Antibody Fv variants against a Dinophyceae ADF-H domain-containing protein

Target, the ADF-H domain-containing protein: MASGGGAADGGLFRRDGGVKVSSGLDVSDPGIAEAWAKVRTDSDAETWMLLEYEGKSKLKVRASGAGGAEELLASITDDQILFGGLRTKAGKFICLMCMGEDAGAMARGRAAAHKNAAVNALDGTIGEVCGKNKEEFSENLAKVEF

Starting Fv: VH: QVQLQESGPGLVKPSETLSLTCTVSGFSVSDYELHWVRQAPGKGLEWLGVIFISGVTKYNTPFTSRLTISVDTSKNQFSLKLSSVTAADTAVYYCARFDRVSLDHWGQGTLVTVSS VL: EIVLTQSPDFQSVTPKEKVTITCRASQSVGKYLHWYQQKPDQSPKLLIKHATTLQSGIPSRFSGSGSGTDFTLTINSLEAEDAATYYCQQHNSLPFTFGQGTKLEIK

Here is the predicted structure of the unmutated complex.
Amino acid sequence: MASGGGAADGGLFRRDGGVKVSSGLDVSDPGIAEAWAKVRTDSDAETWMLLEYEGKSKLKVRASGAGGAEELLASITDDQILFGGLRTKAGKFICLMCMGEDAGAMARGRAAAHKNAAVNALDGTIGEVCGKNKEEFSENLAKVEF
Amino acid sequence: QVQLQESGPGLVKPSETLSLTCTVSGFSVSDYELHWVRQAPGKGLEWLGVIFISGVTKYNTPFTSRLTISVDTSKNQFSLKLSSVTAADTAVYYCARFDRVSLDHWGQGTLVTVSS
Amino acid sequence: EIVLTQSPDFQSVTPKEKVTITCRASQSVGKYLHWYQQKPDQSPKLLIKHATTLQSGIPSRFSGSGSGTDFTLTINSLEAEDAATYYCQQHNSLPFTFGQGTKLEIK
């Protein structure tokens, strides 16, 4: 189901330059924007990308590709928290979250607080595929064609 | 040098609120998850709760209605309030920080006795 | 809530001997188990993180093993200063929980 920043209070969270985001997640690595620009491009073969933590508060690109769900899932383990994005065959952009059950309680707690910042880093996403582990993530990912 | 130090009253009357402050140096309270743990005399360690960098708190189940953990970034401190105390709340109280993987630094602890 | 059960509760040991302390979790904690040492009137001190990784500054006579539900702390060639209470602690799930402790005394 789609998640996104709302204007429900006077503290509307805007991407970079508006209201200060309190999460502390660093998404400034230029590799993220570069990889996402490729995924957003209809004529580019790459349709998905994954982000991983570097430390507790920074994301970097883990992988990207054109080989669909099988390729994407081969790069996932349950001891990590992963964000990402994909372009569907219909040209829509979906945010990805895999909350590895073996990542530990503190990593999962941080990731929950980082969700909005990670989504905001992947401009234009209108929905999400989430899972509390690789198995659930895989089941939900199978519902999306990309 | 990373240091944490608990402070507050050593004696609290039953039904009142136990209030402790952890003053830290060598790091900013805004950069770490911050925890409280206690140890009743002669007993084992009991985790009380955490405040995440985001400001979200999680408390151990027995304490959810009585415990508040908060941060004062201007003073580089975080605090614990435990309301409606009884003798069962007599313990040494520790503050600690969580790095990437562990509670790597602890305060020295402060004994709080609940007694009339 | 994940219950950690340590064994033994207490052990009186001779210096230079090998000491083994076990910790069993009521459900899997993966690798997210730590070992702490606590001397009288002191705060806990981290010894082993993630079941097997020795914390910086801890003597190499300490080691940890295990994953999932069964974990072991080993002290090879016990020293007099190792007399203390030892706790395992899991951080796979909130609430964090600790074992009941193992007290080591020197004969």

The site centres on a target helix bearing Ala105, Met106, Arg108, Gly109 and Arg110, flanked by the Glu101–Gly104 loop and by Lys56 on another loop. Antibody residues are marked VH or VL and numbered sequentially along each chain; unmarked residues are the target's. All structures and changes in binding are predicted, not measured.

The starting Fv is the first baseline. Mutant 1 combines VH p.Glu33Asp, VH p.Arg100Asp and VL p.Tyr32His. VH Glu33 (CDR-H1) forms salt bridges with Lys56 and Arg110, VH Arg100 (CDR-H3) grazes both, and VL Tyr32 (CDR-L1) lies along Asp102–Gly104. If tested, this mutant should come out behind the baseline. It cannot be placed reliably on the target, so contacts do not identify the responsible edit.

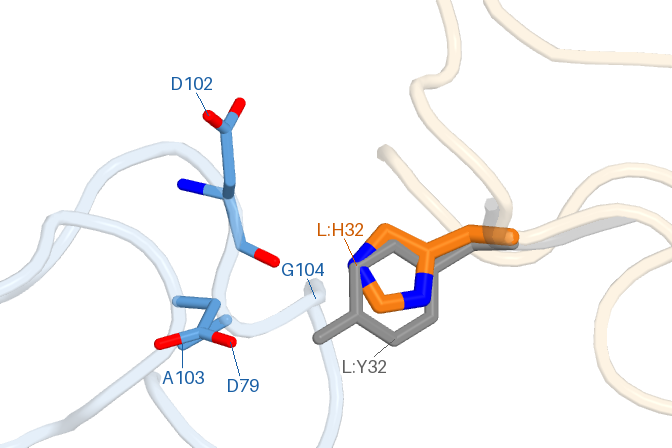
VL p.Tyr32His overlaid on the baseline pose (old side chain gray, new orange), with target Asp102–Gly104 in blue. The close-ups each come from a single predicted structure, whose polar contacts are dashed; only those that persist from model to model count as bonds in the text.

Mutant 2 is VL p.Tyr32Arg, replacing a tyrosine that hydrogen-bonds to the backbone of Asp102 and Ala103. The predicted verdict is an impaired binder. No dependable pose emerges, though a long cationic side chain may suit this loop poorly.

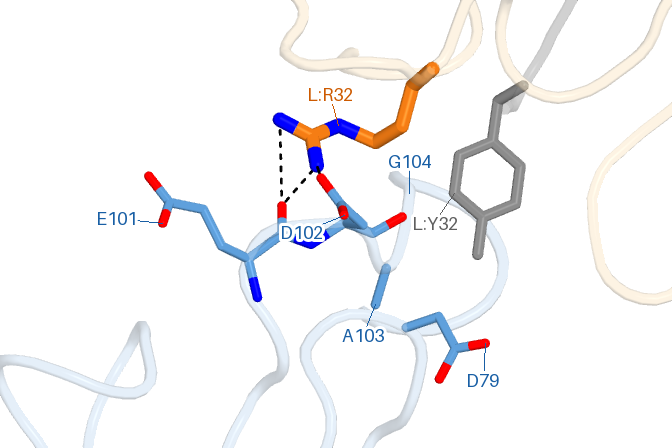
VL p.Tyr32Arg with target Asp79 and Glu101–Gly104.

Mutant 3 is VH p.Glu33Val. Besides its salt bridges, the glutamate rests against Met106 and Arg110. The edit is expected to weaken the complex. The resulting pose is uncertain, but valine cannot pair with either positive charge, which probably explains the loss.

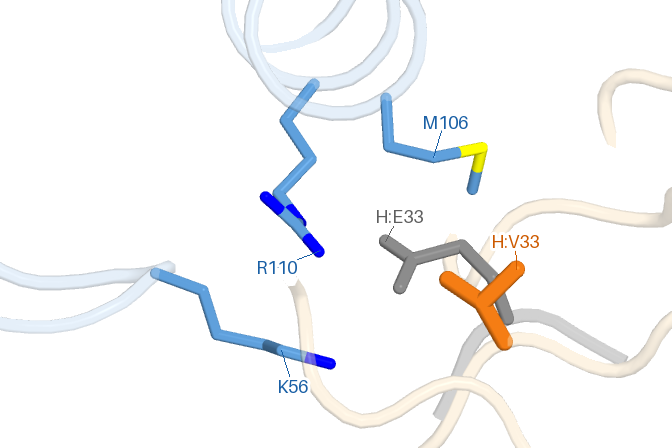
VH p.Glu33Val overlaid on the baseline pose, with target Lys56, Met106 and Arg110.

Mutant 4, VL p.Tyr32Asn, exchanges the ring covering Asp102–Gly104 for a short amide. It should come out ahead of the baseline, and replaces it. The pose shifts, with VL Asn32 touching Asp102 and hydrogen-bonding to the Glu101 backbone. The VL Lys31 backbone gains a hydrogen bond to Asp102, and VL Asn92 gains one to Arg108. A compact polar residue apparently lets its neighbours engage the target.

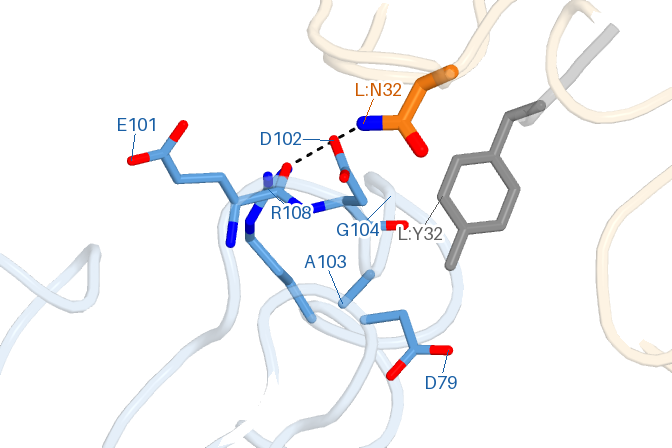
VL p.Tyr32Asn with target Glu101–Gly104 and Arg108.

Mutant 5, VL p.Asn32Phe, replaces the amide bonded to the Glu101 backbone. The computed verdict is an impaired binder. The ring covers Asp102–Gly104, but the pose moves and the newly acquired hydrogen bonds disappear, suggesting that packing on this loop is no substitute for polar contacts.

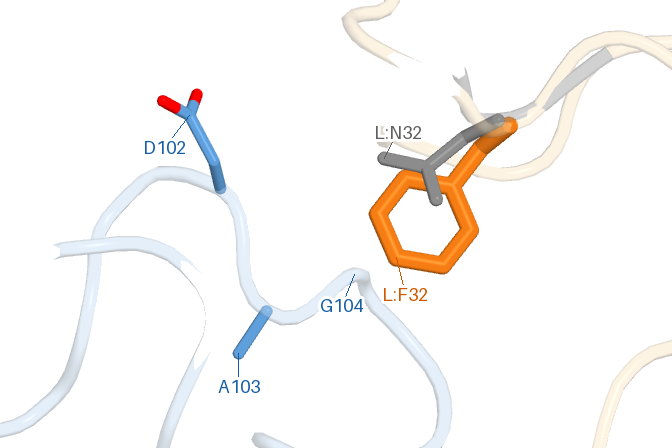
VL p.Asn32Phe with target Asp102–Gly104, the baseline overlaid on the mutant pose.

Mutant 6 is VL p.His91Ser in CDR-L3, where histidine makes a backbone-to-backbone hydrogen bond with Ala105. The edit is expected to strengthen the complex greatly and joins the baseline. That bond persists, VL Leu94 reaches Met106, and VL Asn32 switches its hydrogen bond from Glu101 to the Asp102 backbone as VL Lys31 lets go. The smaller side chain probably allows CDR-L3 to settle against the helix.

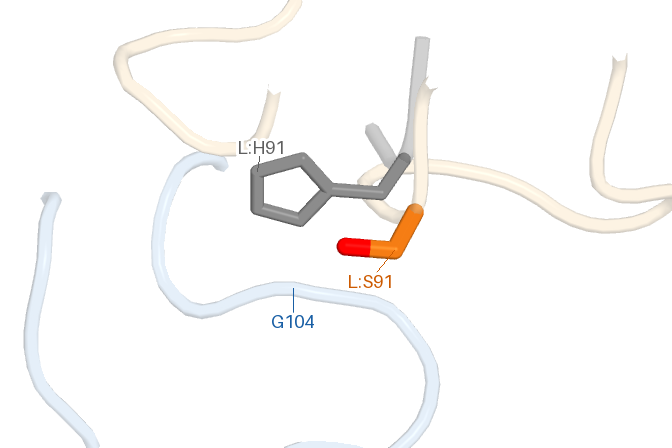
VL p.His91Ser with target Gly104.

Mutant 7 combines VH p.Asp31Tyr, VH p.Arg100Asp and VL p.Ser93Arg. In the baseline, VH Asp31 grazes Lys56, VH Arg100 rests on Gly55, and VL Ser93 brushes Ala105 and Arg108. The mutant should come out ahead, and all three edits are carried forward. VH Tyr31 packs against Leu12, while VH Asp100 only skims Lys56. VL Arg93 hydrogen-bonds to the Glu101 backbone and lies against Arg108 despite their like charges. The added contacts may outweigh that repulsion, but no single edit can be credited.

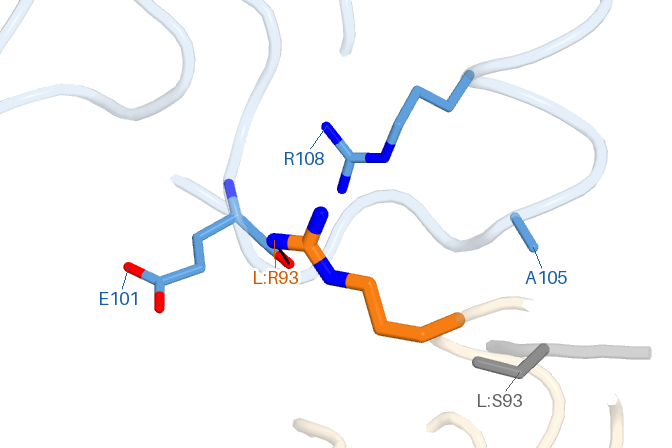
VL p.Ser93Arg with target Glu101, Ala105 and Arg108.

Mutant 8 is VH p.His35Tyr, at a CDR-H1 residue touching Met106. The predicted verdict is an impaired binder. Tyrosine keeps that contact, but VH Val50 loses Met106 and the VH Asp99 backbone loses its hydrogen bond to Lys56. The larger ring may crowd the pocket around the methionine.

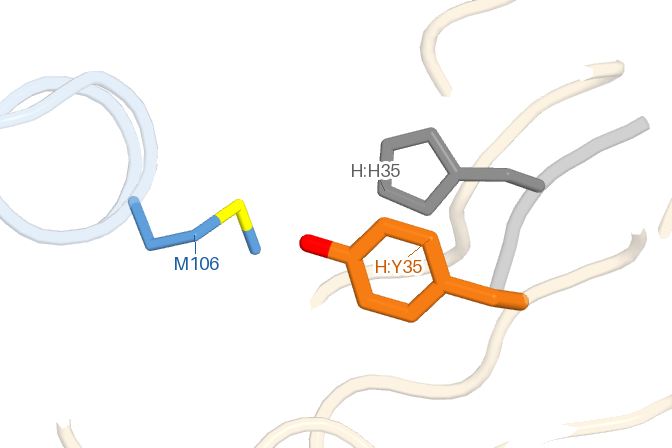
VH p.His35Tyr with target Met106.

Mutant 9, VH p.Phe52Tyr, adds a hydroxyl to the CDR-H2 ring lying on Met106 and Gly109. It is expected to leave binding about unchanged and is not retained. The packing survives and a hydrogen bond forms to the Ala105 backbone, perhaps only repaying the cost of stripping water from the hydroxyl.

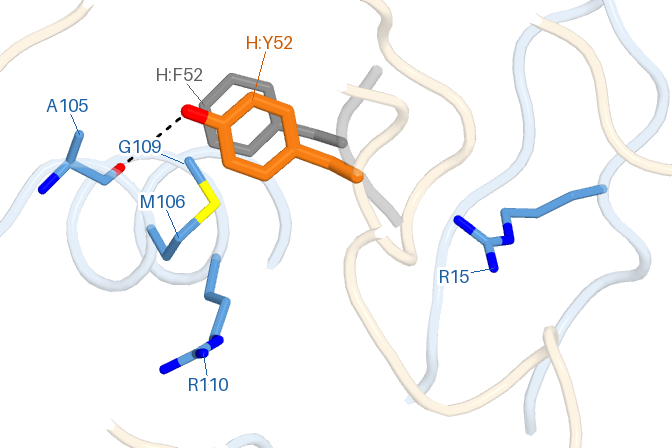
VH p.Phe52Tyr with target Ala105, Met106 and Gly109.

Mutant 10, VH p.Tyr31Val, removes the ring that meets Leu12. If tested, it should come out roughly level with the baseline, which keeps tyrosine. Valine merely brushes Lys56, so the Leu12 contact seems to contribute little.

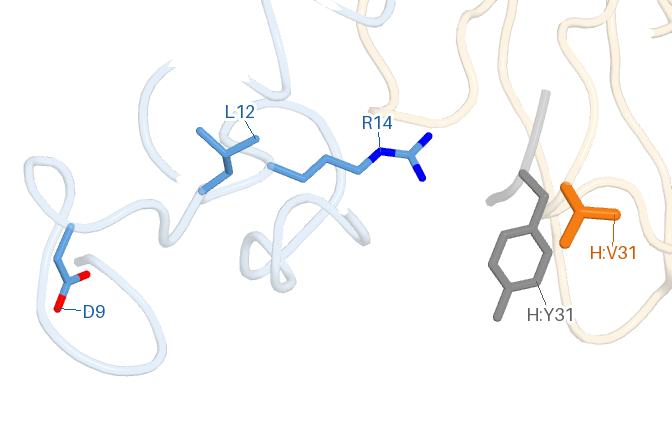
VH p.Tyr31Val with target Asp9, Leu12 and Arg14.

Mutant 11, VH p.His35Val, shortens the side chain beside Met106. The modelled verdict is an impaired binder. Valine makes no stable target contact and the pose shifts. The VH Asp100 backbone gains a hydrogen bond to Arg110, but VH Val50 leaves Met106, and the VH Phe98 and VH Asp99 backbones release Lys56. With tyrosine also disfavoured, histidine appears well sized for this pocket.

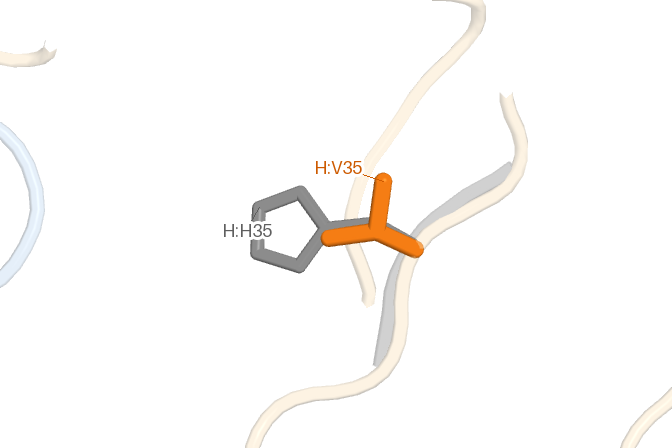
VH p.His35Val, the baseline overlaid on the mutant pose.

Mutant 12 combines VH p.Ser54Thr, VH p.Ser102Ala and VL p.Asn92Leu. VH Ser54 grazes Ala113, VH Ser102 has no lasting contact, and VL Asn92 hydrogen-bonds to the backbone of Glu101, Gly104 and Ala105. The set is expected to weaken the complex. VH Thr54 packs against Ala113, and VH Ala102 remains unengaged. VL Leu92 touches Asp102 and keeps only the main-chain bond to Ala105. Losing the amide's hydrogen bonds is a plausible cause, although that edit is not isolated.

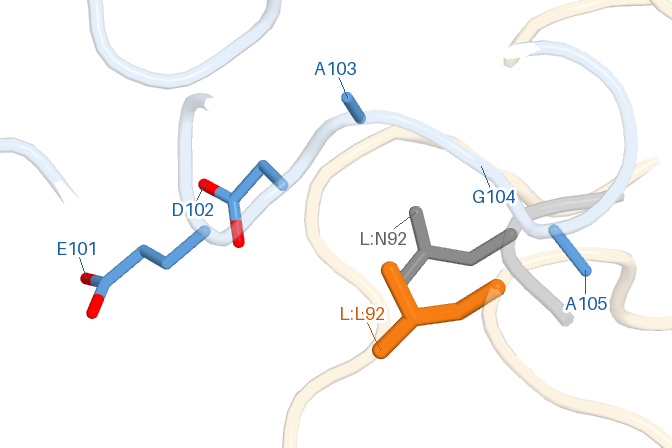
VL p.Asn92Leu with target Glu101–Ala105.

Mutant 13, VL p.Ser91Leu, enlarges the residue whose backbone pairs with Ala105. It should come out far behind the baseline. That bond remains and some contacts appear, including VH Phe98 with Arg110 and VL Phe96 with Ala105. However, Lys56 trades its salt bridge to VH Glu33 and its bonds to the CDR-H3 backbone for a bond to the VH Tyr31 backbone. Since serine also outranks histidine, bulk here probably disturbs how the whole Fv sits.

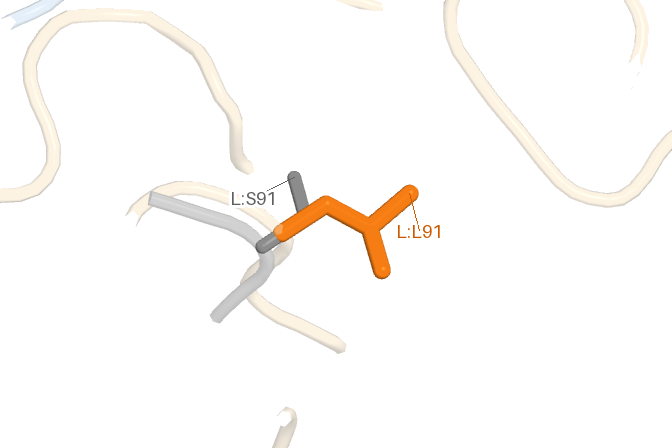
Close-up of VL p.Ser91Leu.

Mutant 14 combines VH p.Glu33Val, VH p.Ser54Tyr and VL p.Arg93Tyr. The old residues respectively bridge Lys56 and Arg110, graze Ala113, and contact Glu101 and Arg108. The predicted verdict is an impaired binder. VH Tyr54 hydrogen-bonds to the Gly109 backbone and covers Ala113, VL Tyr93 bonds to Glu101, and CDR-H2 reaches Phe13 and Arg14. VH Val33 keeps only Met106, and the CDR-H3 backbone releases Lys56. The lost salt bridges probably outweigh the gains, consistent with mutant 3.

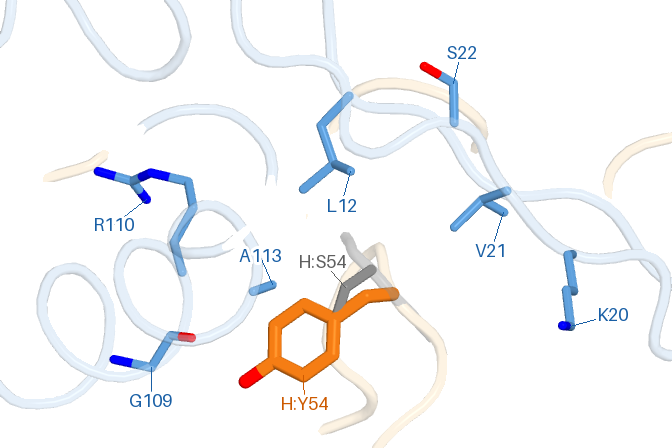
VH p.Ser54Tyr with target Leu12, Gly109, Arg110 and Ala113.

The best design overall is mutant 7, carrying VH p.Asp31Tyr, VH p.Arg100Asp, VL p.Tyr32Asn, VL p.His91Ser and VL p.Ser93Arg. Its interface is modelled with confidence, and it is predicted to bind far better than the starting Fv.

Final Fv: VH: QVQLQESGPGLVKPSETLSLTCTVSGFSVSYYELHWVRQAPGKGLEWLGVIFISGVTKYNTPFTSRLTISVDTSKNQFSLKLSSVTAADTAVYYCARFDDVSLDHWGQGTLVTVSS VL: EIVLTQSPDFQSVTPKEKVTITCRASQSVGKNLHWYQQKPDQSPKLLIKHATTLQSGIPSRFSGSGSGTDFTLTINSLEAEDAATYYCQQSNRLPFTFGQGTKLEIK

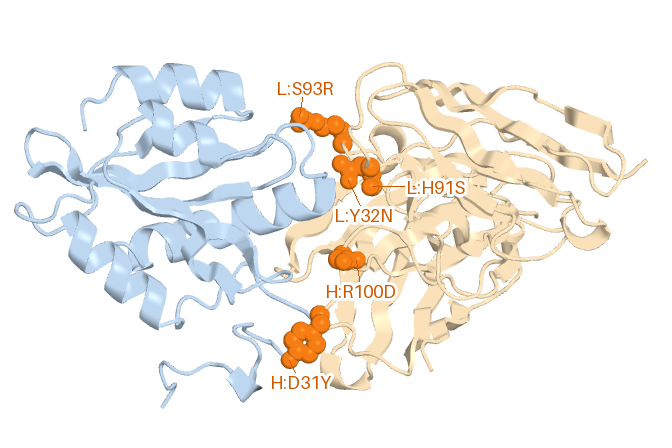
The final complex, with the target pale blue, the Fv pale orange and side chains differing from the start as orange spheres.

The predictions favour a binder that encloses Met106 with VH His35, VH Val50, VH Phe98, VL Phe96 and an aromatic ring at VH 52, while VH Glu33 pairs with Lys56 and Arg110 and the CDR-H3 backbone holds Lys56. Along Glu101–Ala105, they favour a small residue such as serine at VL 91, with asparagines at VL 32 and probably VL 92 to bond to the target backbone. VH 31 accepts either tyrosine or valine. They disfavour bulk at VL 91, aromatic residues or arginine at VL 32, tyrosine or valine at VH 35, and loss of the acid at VH 33, even when new peripheral contacts accompany it.